# Shaping a nanobody against a NifX-family protein

The target is a predicted Fe-Mo cluster-binding protein of the NifX family, from Bacillota: MKVAIAVDEGSVAQHFGKCQEYAIFDVLEGRIANLKYVANPGHKPGFLPPYLKGLNVDCIIAGGMGQKALTLFAENNITPILGVSGQVNQVIDDFVQGKIESGVSLCTHPDGQHDGCDGHC

The starting binder is a 122-residue nanobody: QVQLQESGGGLVQAGGSLRLSCAVSGSLLNLLNVGWYRQAPGKQREFVASIYRTGSLAYRDSVKGRFTISRDNAKNTVYLQMNSLKPEDTAVYYCNAQLLRYRGGVRLADYWGQGTQVTVSS

The two are predicted to dock like this:
């Protein structure tokens, strides 16, 4: 599985398309591989979801995105994980260990989901 | 194990309405992206509408304004209200759920229902 995180100054970007770069990595059996940073190629209407599909991205992590972008990601079979914030390295580590909210319901955790996962955007 | 059960399909005349339901078990709705896809005979499966875990929505352009996706977290059910139906909407409609994490690892899992037939007569 190939994952992209929208990144601004080392943190998850609030808007997937207004970021400086994407952190792109593979997830293999609970480990990351091939982490690289790819500059945002520039923001044109409708460009980014097909662009990320061309990079074989399966999943996009960001704070948020608009309805048109969500439609295009759905049409390109890219799963968005929204409501994510924080330092990219911490988010990658939490994601690999399964601490990000969208998968947490099947794990036993203390109460208190991370607020950045629940739609402040 | 996430399981999806669609219902609410049937035969309806053009201009009519149907409400599809997708009952979800094995996960809470607010932890899932849930969507509707459709497939007509001889065509590729196509996106119809989705509701994301944050409550954000997306629609295929051809159904925007006619179809409404919603969820009821208390019933763990997602709905597709289909109004002003056209013969072109005839298809098998599938519920899809996306769960990114499952026990002990990171995994993108897609779950599909069995489908429900919608037939719109002219």
């Amino acid at each position: 599985m190939k994952v992209a995180i929208a990144v601004d100054e080392g943190s998850v970007a609030q808007h997937f398309g207004k970021c400086q770069e994407y952190a792109i990595f593979d997830v293999l059996e609970g480990r990351i591989a091939n982490l690289k940073y790819v500059a945002n190629p520039g923001h044109k209407p409708g460009f980014l979801p097909p662009y990320l599909k061309g990079l074989n991205v399966d999943c996009i992590i960001a704070g948020g995105m608009g309805q048109k972008a969500l439609t295009l990601f759905a049409e390109n079979n890219i799963t968005p994980i929204l409501g994510v914030s924080g330092q990219v390295n911490q988010v990658i580590d939490d994601f690999v260990q399964g601490k990000i909210e969208s998968g947490v319901s099947l794990c036993t955790h203390p109460d208190g989901q991370h607020d950045g996962c629940d739609g402040h955007c | 194990q996430v399981q999806l059960q669609e219902s609410g399909g049937g035969l309806v005349q053009a201009g009519g309405s149907l409400r599809l339901s997708c009952a979800v078990s094995g996960s809470l709705l607010n932890l899932l992206n849930v969507g509707w896809y459709r497939q007509a005979p001889g065509k590729q499966r196509e996106f119809v509408a989705s509701i994301y875990r944050t409550g954000s929505l997306a629609y295929r352009d051809s159904v925007k304004g006619r179809f409404t996706i919603s969820r009821d977290n208390a019933k763990n059910t997602v709905y597709l209200q289909m109004n002003s139906l056209k013969p072109e909407d005839t298809a098998v409609y599938y519920c899809n759920a996306q769960l990114l994490r499952y026990r002990g690892g990171v995994r993108l899992a897609d779950y599909w229902g069995q489908g429900t037939q919608v037939t719109v007569s002219s």

Residues are numbered sequentially along each chain, without an antibody numbering scheme. All structures and binding effects here are computed, and would need experiments to confirm them.

The site centers on a target strand running from Thr79 to Leu82, with helical patches at Leu70/Thr71 and Phe95/Val96. In the starting model, the nanobody's CDR1 loop hydrogen bonds to the strand. CDR2 spans the strand and the Leu70 patch, while CDR3 reaches from the strand to the Phe95 patch. Each variant is built on the best design so far, called the template, and compared with it.

## CDR2 and CDR3 along the strand

With R53N/V106I, the modelled complex seems more tightly bound than the starting one. The binder's Arg53 forms a salt bridge with target Glu101, whereas the shorter Asn53 hydrogen bonds to the backbone of target Leu82. In CDR3, Val106 rests on the target's Val27, Phe95 and Val96. Ile106 instead lies against target Met1 and Phe95, and makes a backbone hydrogen bond with the latter.

The pose shifts, bringing binder Tyr52 onto target Leu82 but breaking the backbone bond from binder Leu57 to target Gln67. The new hydrogen bonds may explain the gain, though neither swap can be credited alone. Both go into the template.

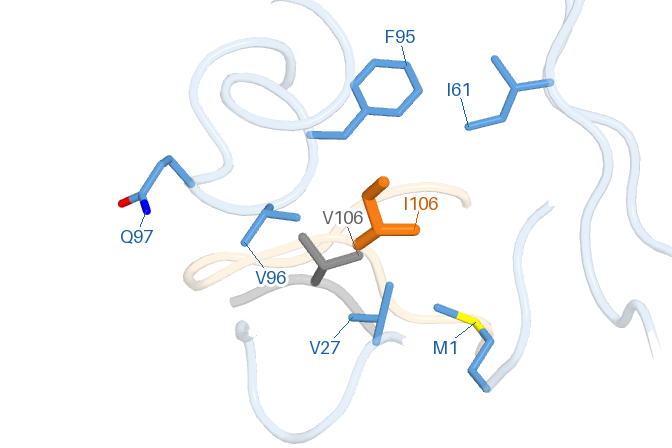
V106I near target Met1, Val27, Phe95 and Val96, with the old side chain in gray, the new one in orange and target residues in blue. Dashes in these pictures mark polar contacts in a single prediction; the text goes by what most predictions agree on, which may be fewer bonds.

In the T54D/L57I variant, predicted binding is weaker than in the template. Binder residue 54 touches target Leu82 as either threonine or aspartate, and Ile57 regains the backbone bond to target Gln67 in a shifted pose. These contacts don't explain the loss, although a charge beside a greasy leucine may be costly. The template stays.

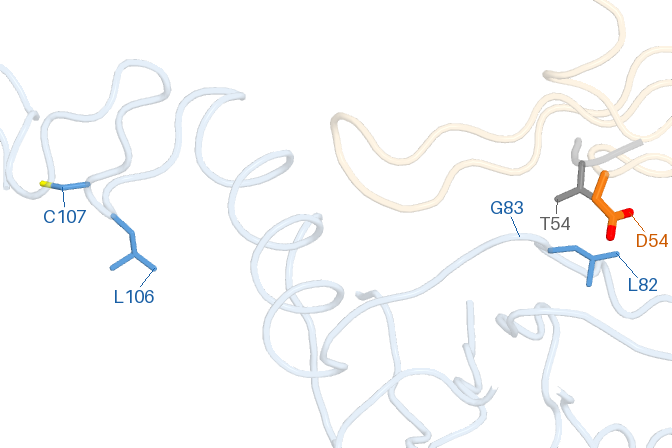
T54D beside target Leu82, Gly83, Leu106 and Cys107.

Following N53K/A58L, the complex is predicted to be much less stable, and both swaps are dropped. In the template, Asn53 bonds to the target strand and little Ala58 sits against target Leu70. The variant has no reliable pose, so its contacts are unknown. Both replacements are larger, which makes crowding a plausible guess.

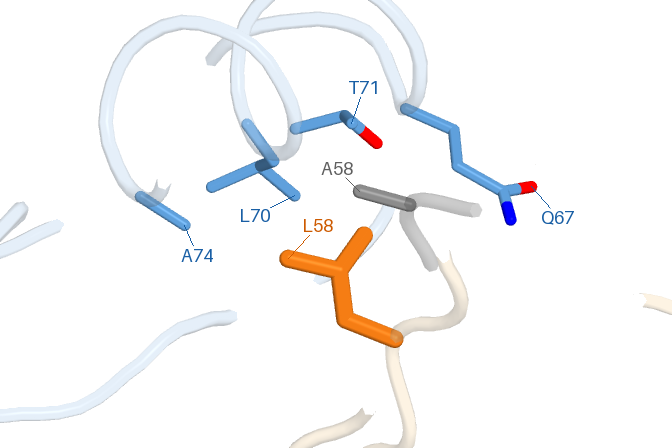
A58L with target Gln67, Leu70, Thr71 and Ala74.

T54S/L100I comes out as affinity-reducing in the prediction. Serine lacks threonine's methyl group, and binder residue 54 now only grazes target Leu82. Binder residue 100 stays on target Ile81. As the pose moves, the binder's Tyr52 and Asn53 also lose their hold on Leu82, suggesting that this small cluster of contacts works together. Neither swap is kept.

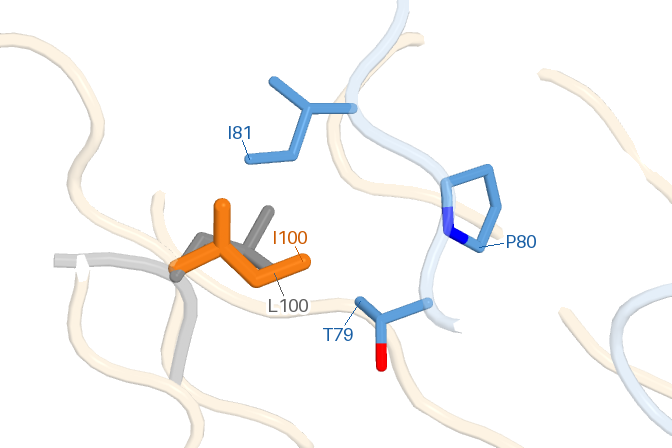
L100I near target Thr79, Pro80 and Ile81, with the old binder laid onto the new pose.

## Around Tyr52 and Asn53

Y52I/L57Y, when placed in the template, shifts predicted binding unfavorably. The binder's Tyr52 does two jobs: its ring covers target Leu70, Pro80 and Leu82, and it hydrogen bonds to the Leu70 backbone. Binder Leu57 only skims the target helix. Isoleucine has neither ring nor hydroxyl, and a tyrosine at 57 apparently does not compensate, though the variant's placement is too uncertain to say why. The template is unchanged.

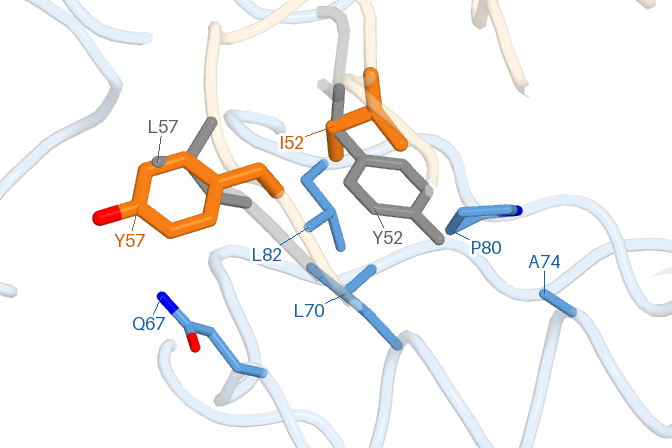
Y52I and L57Y among target Gln67, Leu70, Pro80 and Leu82.

Basically, L28I/N53R pushes computed binding downward. The template's Leu28 touches target Asp118, and its Asn53 bonds to the backbone of target Leu82. No dependable pose shows what replaces those contacts. Restoring the original arginine may undo part of the earlier gain, but the CDR1 swap could also be responsible. Both are left behind.

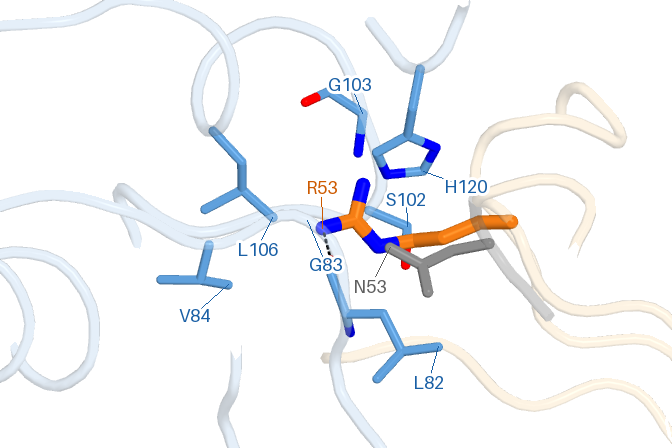
N53R near target Leu82, Gly83, Val84 and Ser102.

With L28F/Y52V, the modelled complex seems more loosely bound, so the template stands. Phenylalanine adds bulk where binder Leu28 meets target Asp118, while valine is probably too short to cover the patch under binder Tyr52. That reading rests on the template's contacts, since the variant cannot be placed with confidence.

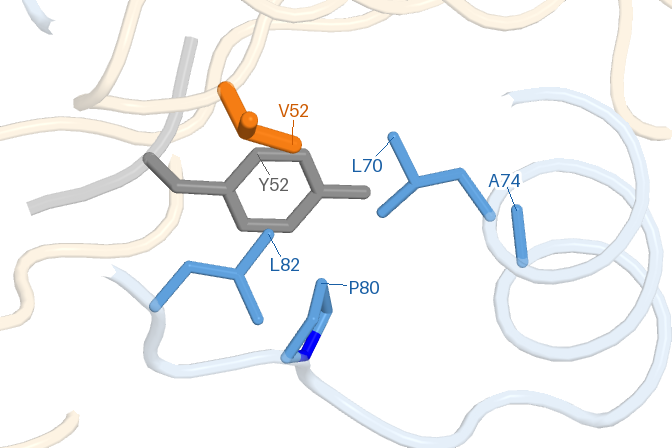
Y52V with target Leu70, Ala74, Pro80 and Leu82.

In the N53V/L100M variant, binding is expected to be far weaker than in the template. Valine's side chain cannot make the hydrogen bond that binder Asn53 offers the strand. Methionine puts a more flexible chain where binder Leu100 meets target Ile81. Either might hurt, but the new geometry is unresolved, and neither carries forward.

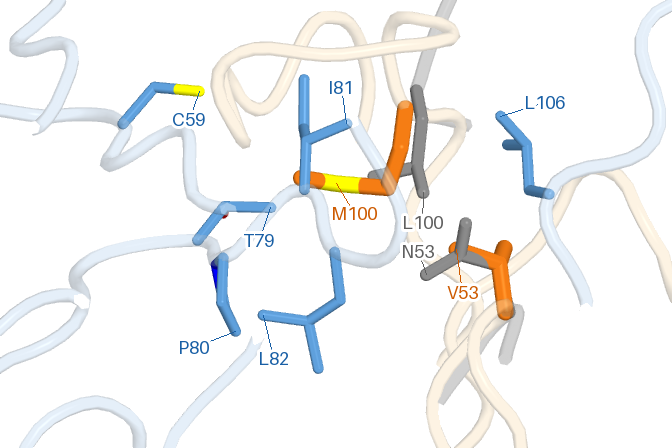
L100M and N53V near target Thr79, Pro80, Ile81 and Leu82, with the variant laid onto the earlier design's pose.

Following S27T/Y52R, the computed complex is less stable. The nanobody adopts a different pose, in which Arg52 forms a salt bridge with target Glu101. Binder Thr27 hydrogen bonds to target Thr79, whereas Ser27 has no steady partner. These polar contacts seem a poor trade for the tyrosine's fit on hydrophobic residues, and the pair is set aside.

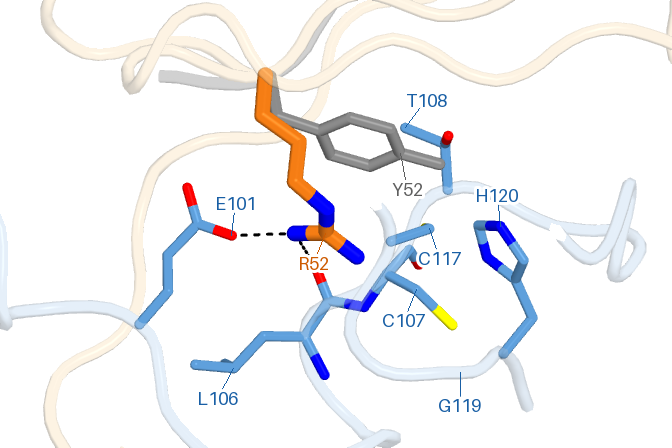
Y52R near target Glu101, Leu106 and Cys107, with the old binder laid onto the new pose.

The prediction for Y52H/Y102K is strongly affinity-reducing. Histidine keeps a ring at binder position 52, but a smaller, more polar one that may cover target Leu70, Pro80 and Leu82 poorly. Lysine replaces binder Tyr102, which only brushes target Gly98 in the template. There is no trustworthy pose to inspect, and the two effects cannot be separated. Both tyrosines stay.

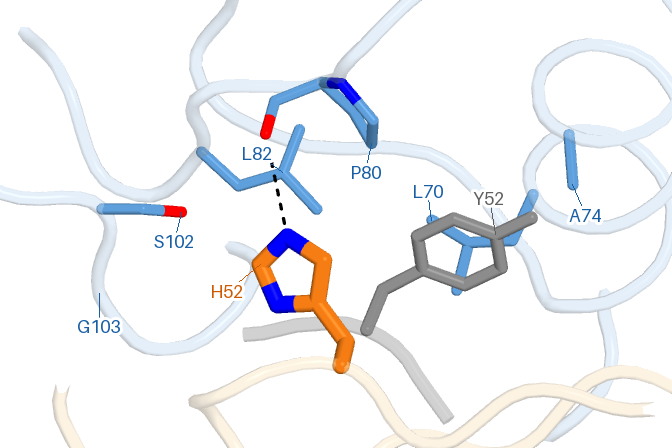
Y52H beside target Leu70, Ala74, Pro80 and Leu82.

## CDR3 and the Phe95 patch

R103K/I106K, when placed in the template, shifts predicted binding very favorably. Yet neither lysine does much at the interface. The binder's Arg103 lies against target Glu101, while Lys103 has no steady contact. Binder Ile106 holds target Met1 and Phe95, while Lys106 merely grazes Met1.

The gains appear elsewhere as the pose shifts. Binder Arg101 settles against target Gly98, and binder Tyr102 moves onto target Met1 and Val27, although binder Leu108 leaves target Met1 and Cys59. One inference is that lysine, which is comfortable in water, frees the hydrophobic patch for the tyrosine ring. Neither swap is tested alone, and both join the template.

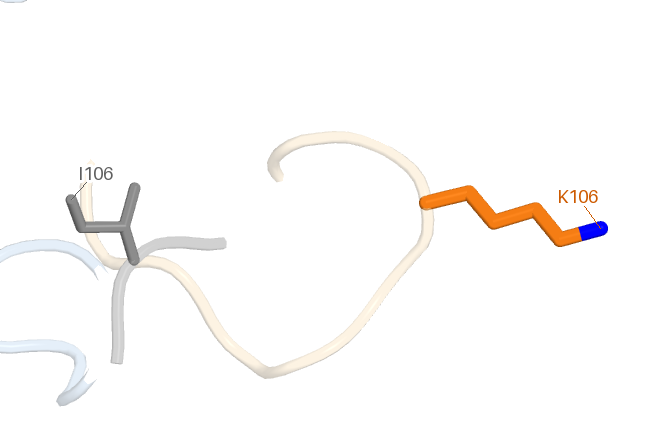
I106K with the old binder laid onto the new pose and no target residue close enough to draw.

G55N/L108W pushes predicted binding sharply downward. Binder position 55 has no steady contact before or after. Binder Leu108 sits on target Thr79, Ile81 and Phe95, and tryptophan keeps these while adding Met1 and Cys59. However, the pose shifts: the binder's Tyr52 and Asn53 lose their hydrogen bonds to the target backbone, and its Leu100 leaves Ile81. The bulky ring may displace the nanobody, or losing glycine may strain CDR2. The template remains.

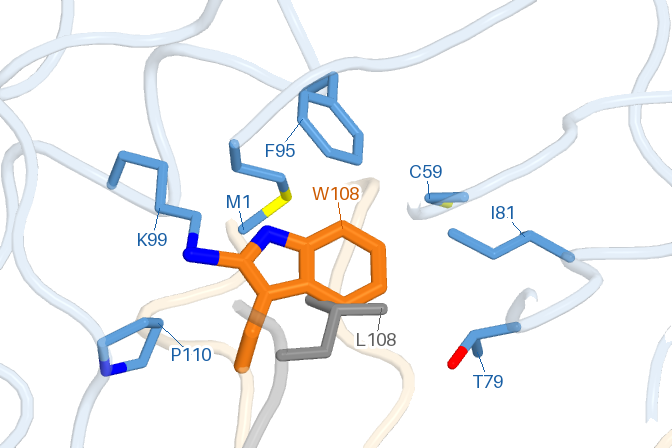
L108W among target Met1, Cys59, Thr79, Ile81 and Phe95, with the old binder laid onto the new pose.

## CDR1 and the Thr71 helix

With N33F/Y59Q, the modelled complex seems more loosely bound. Binder Asn33 hydrogen bonds to the backbone of target Pro80, whereas Phe33 leans on target Thr79. Binder residue 59 keeps its bond to target Thr71, which uses the binder's backbone. The shifted pose adds hydrophobic contacts through binder Leu32 and Leu100, but again loses the Tyr52 and Asn53 hydrogen bonds. Extra packing apparently does not repay them, and neither swap is kept.

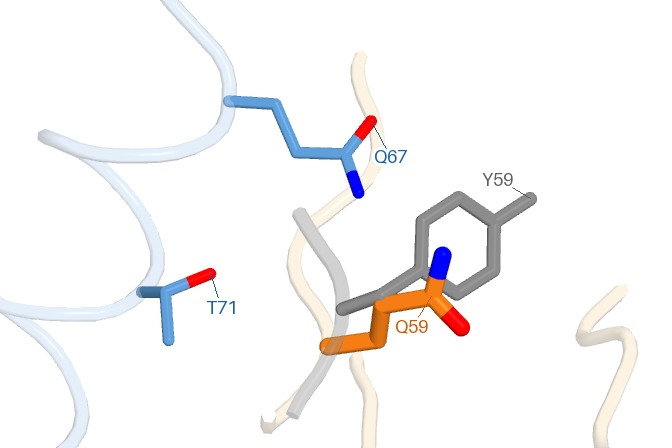
Y59Q beside target Gln67 and Thr71.

In the L28Y/N30H variant, computed binding is much weaker than in the template. Binder residue 28 now has no steady target contact as either leucine or tyrosine. The backbone of binder Asn30 bonds to target Ser102, and His30 loses that link, perhaps through a change in loop shape. The contacts only partly explain so large a drop. The pair is discarded.

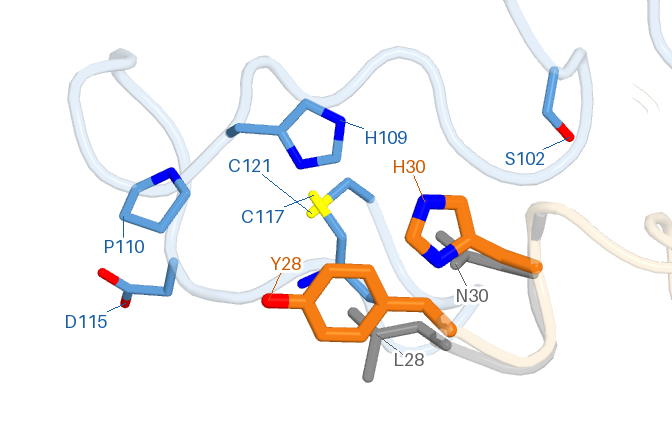
N30H and L28Y with target Ser102, His109, Pro110 and Asp115.

Following L28W/A58V, the complex is predicted to be far less stable, leaving the template in place. Tryptophan replaces a binder leucine with no steady partner, and valine enlarges the binder alanine lying against target Leu70 and Thr71. No convincing pose emerges. As with A58L, limited room by the helix is a possible cause, though both swaps come paired with another.

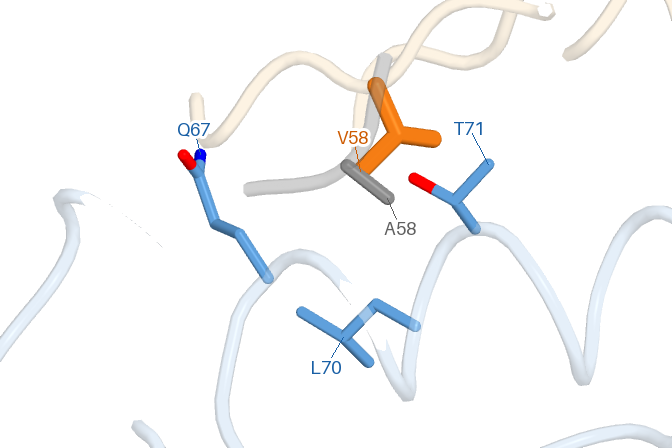
A58V beside target Gln67, Leu70 and Thr71.

## The interface as a whole

The best design carries R53N/R103K/V106K relative to the start, and is predicted to bind far better: QVQLQESGGGLVQAGGSLRLSCAVSGSLLNLLNVGWYRQAPGKQREFVASIYNTGSLAYRDSVKGRFTISRDNAKNTVYLQMNSLKPEDTAVYYCNAQLLRYKGGKRLADYWGQGTQVTVSS

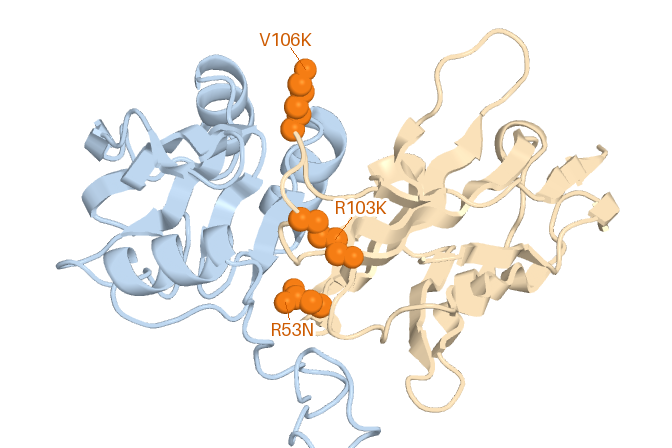
The whole final complex, with the target in pale blue, the binder in pale orange and side chains that differ from the start as orange spheres.

In this confidently modelled interface, the predictions favor hydrogen bonds to the target's backbone, surrounded by close packing. The binder's Asn33, Tyr52 and Asn53 bond to target Pro80, Leu70 and Leu82, respectively. That suggests short amides at 33 and 53 and a hydroxyl-bearing ring at 52, supported by threonine at 54 and a small side chain at 58. Binder Asn30 adds a link to target Ser102.

In CDR3, the predictions favor leucines at 100 and 108 against target Ile81, with aromatic Tyr102 covering target Met1, Val27, Phe95 and Val96. The lysines at 103 and 106 stay largely clear of the target. The binder's Gln98, Arg101 and Arg107 supply polar contacts to target Thr79, Gly98 and Asp58.

Because every swap comes in a pair, the cautions are inferences. The predictions argue against replacing binder Tyr52 or Asn53, enlarging Ala58, and adding bulky rings that gain local packing at the expense of hydrogen bonds to the target's backbone.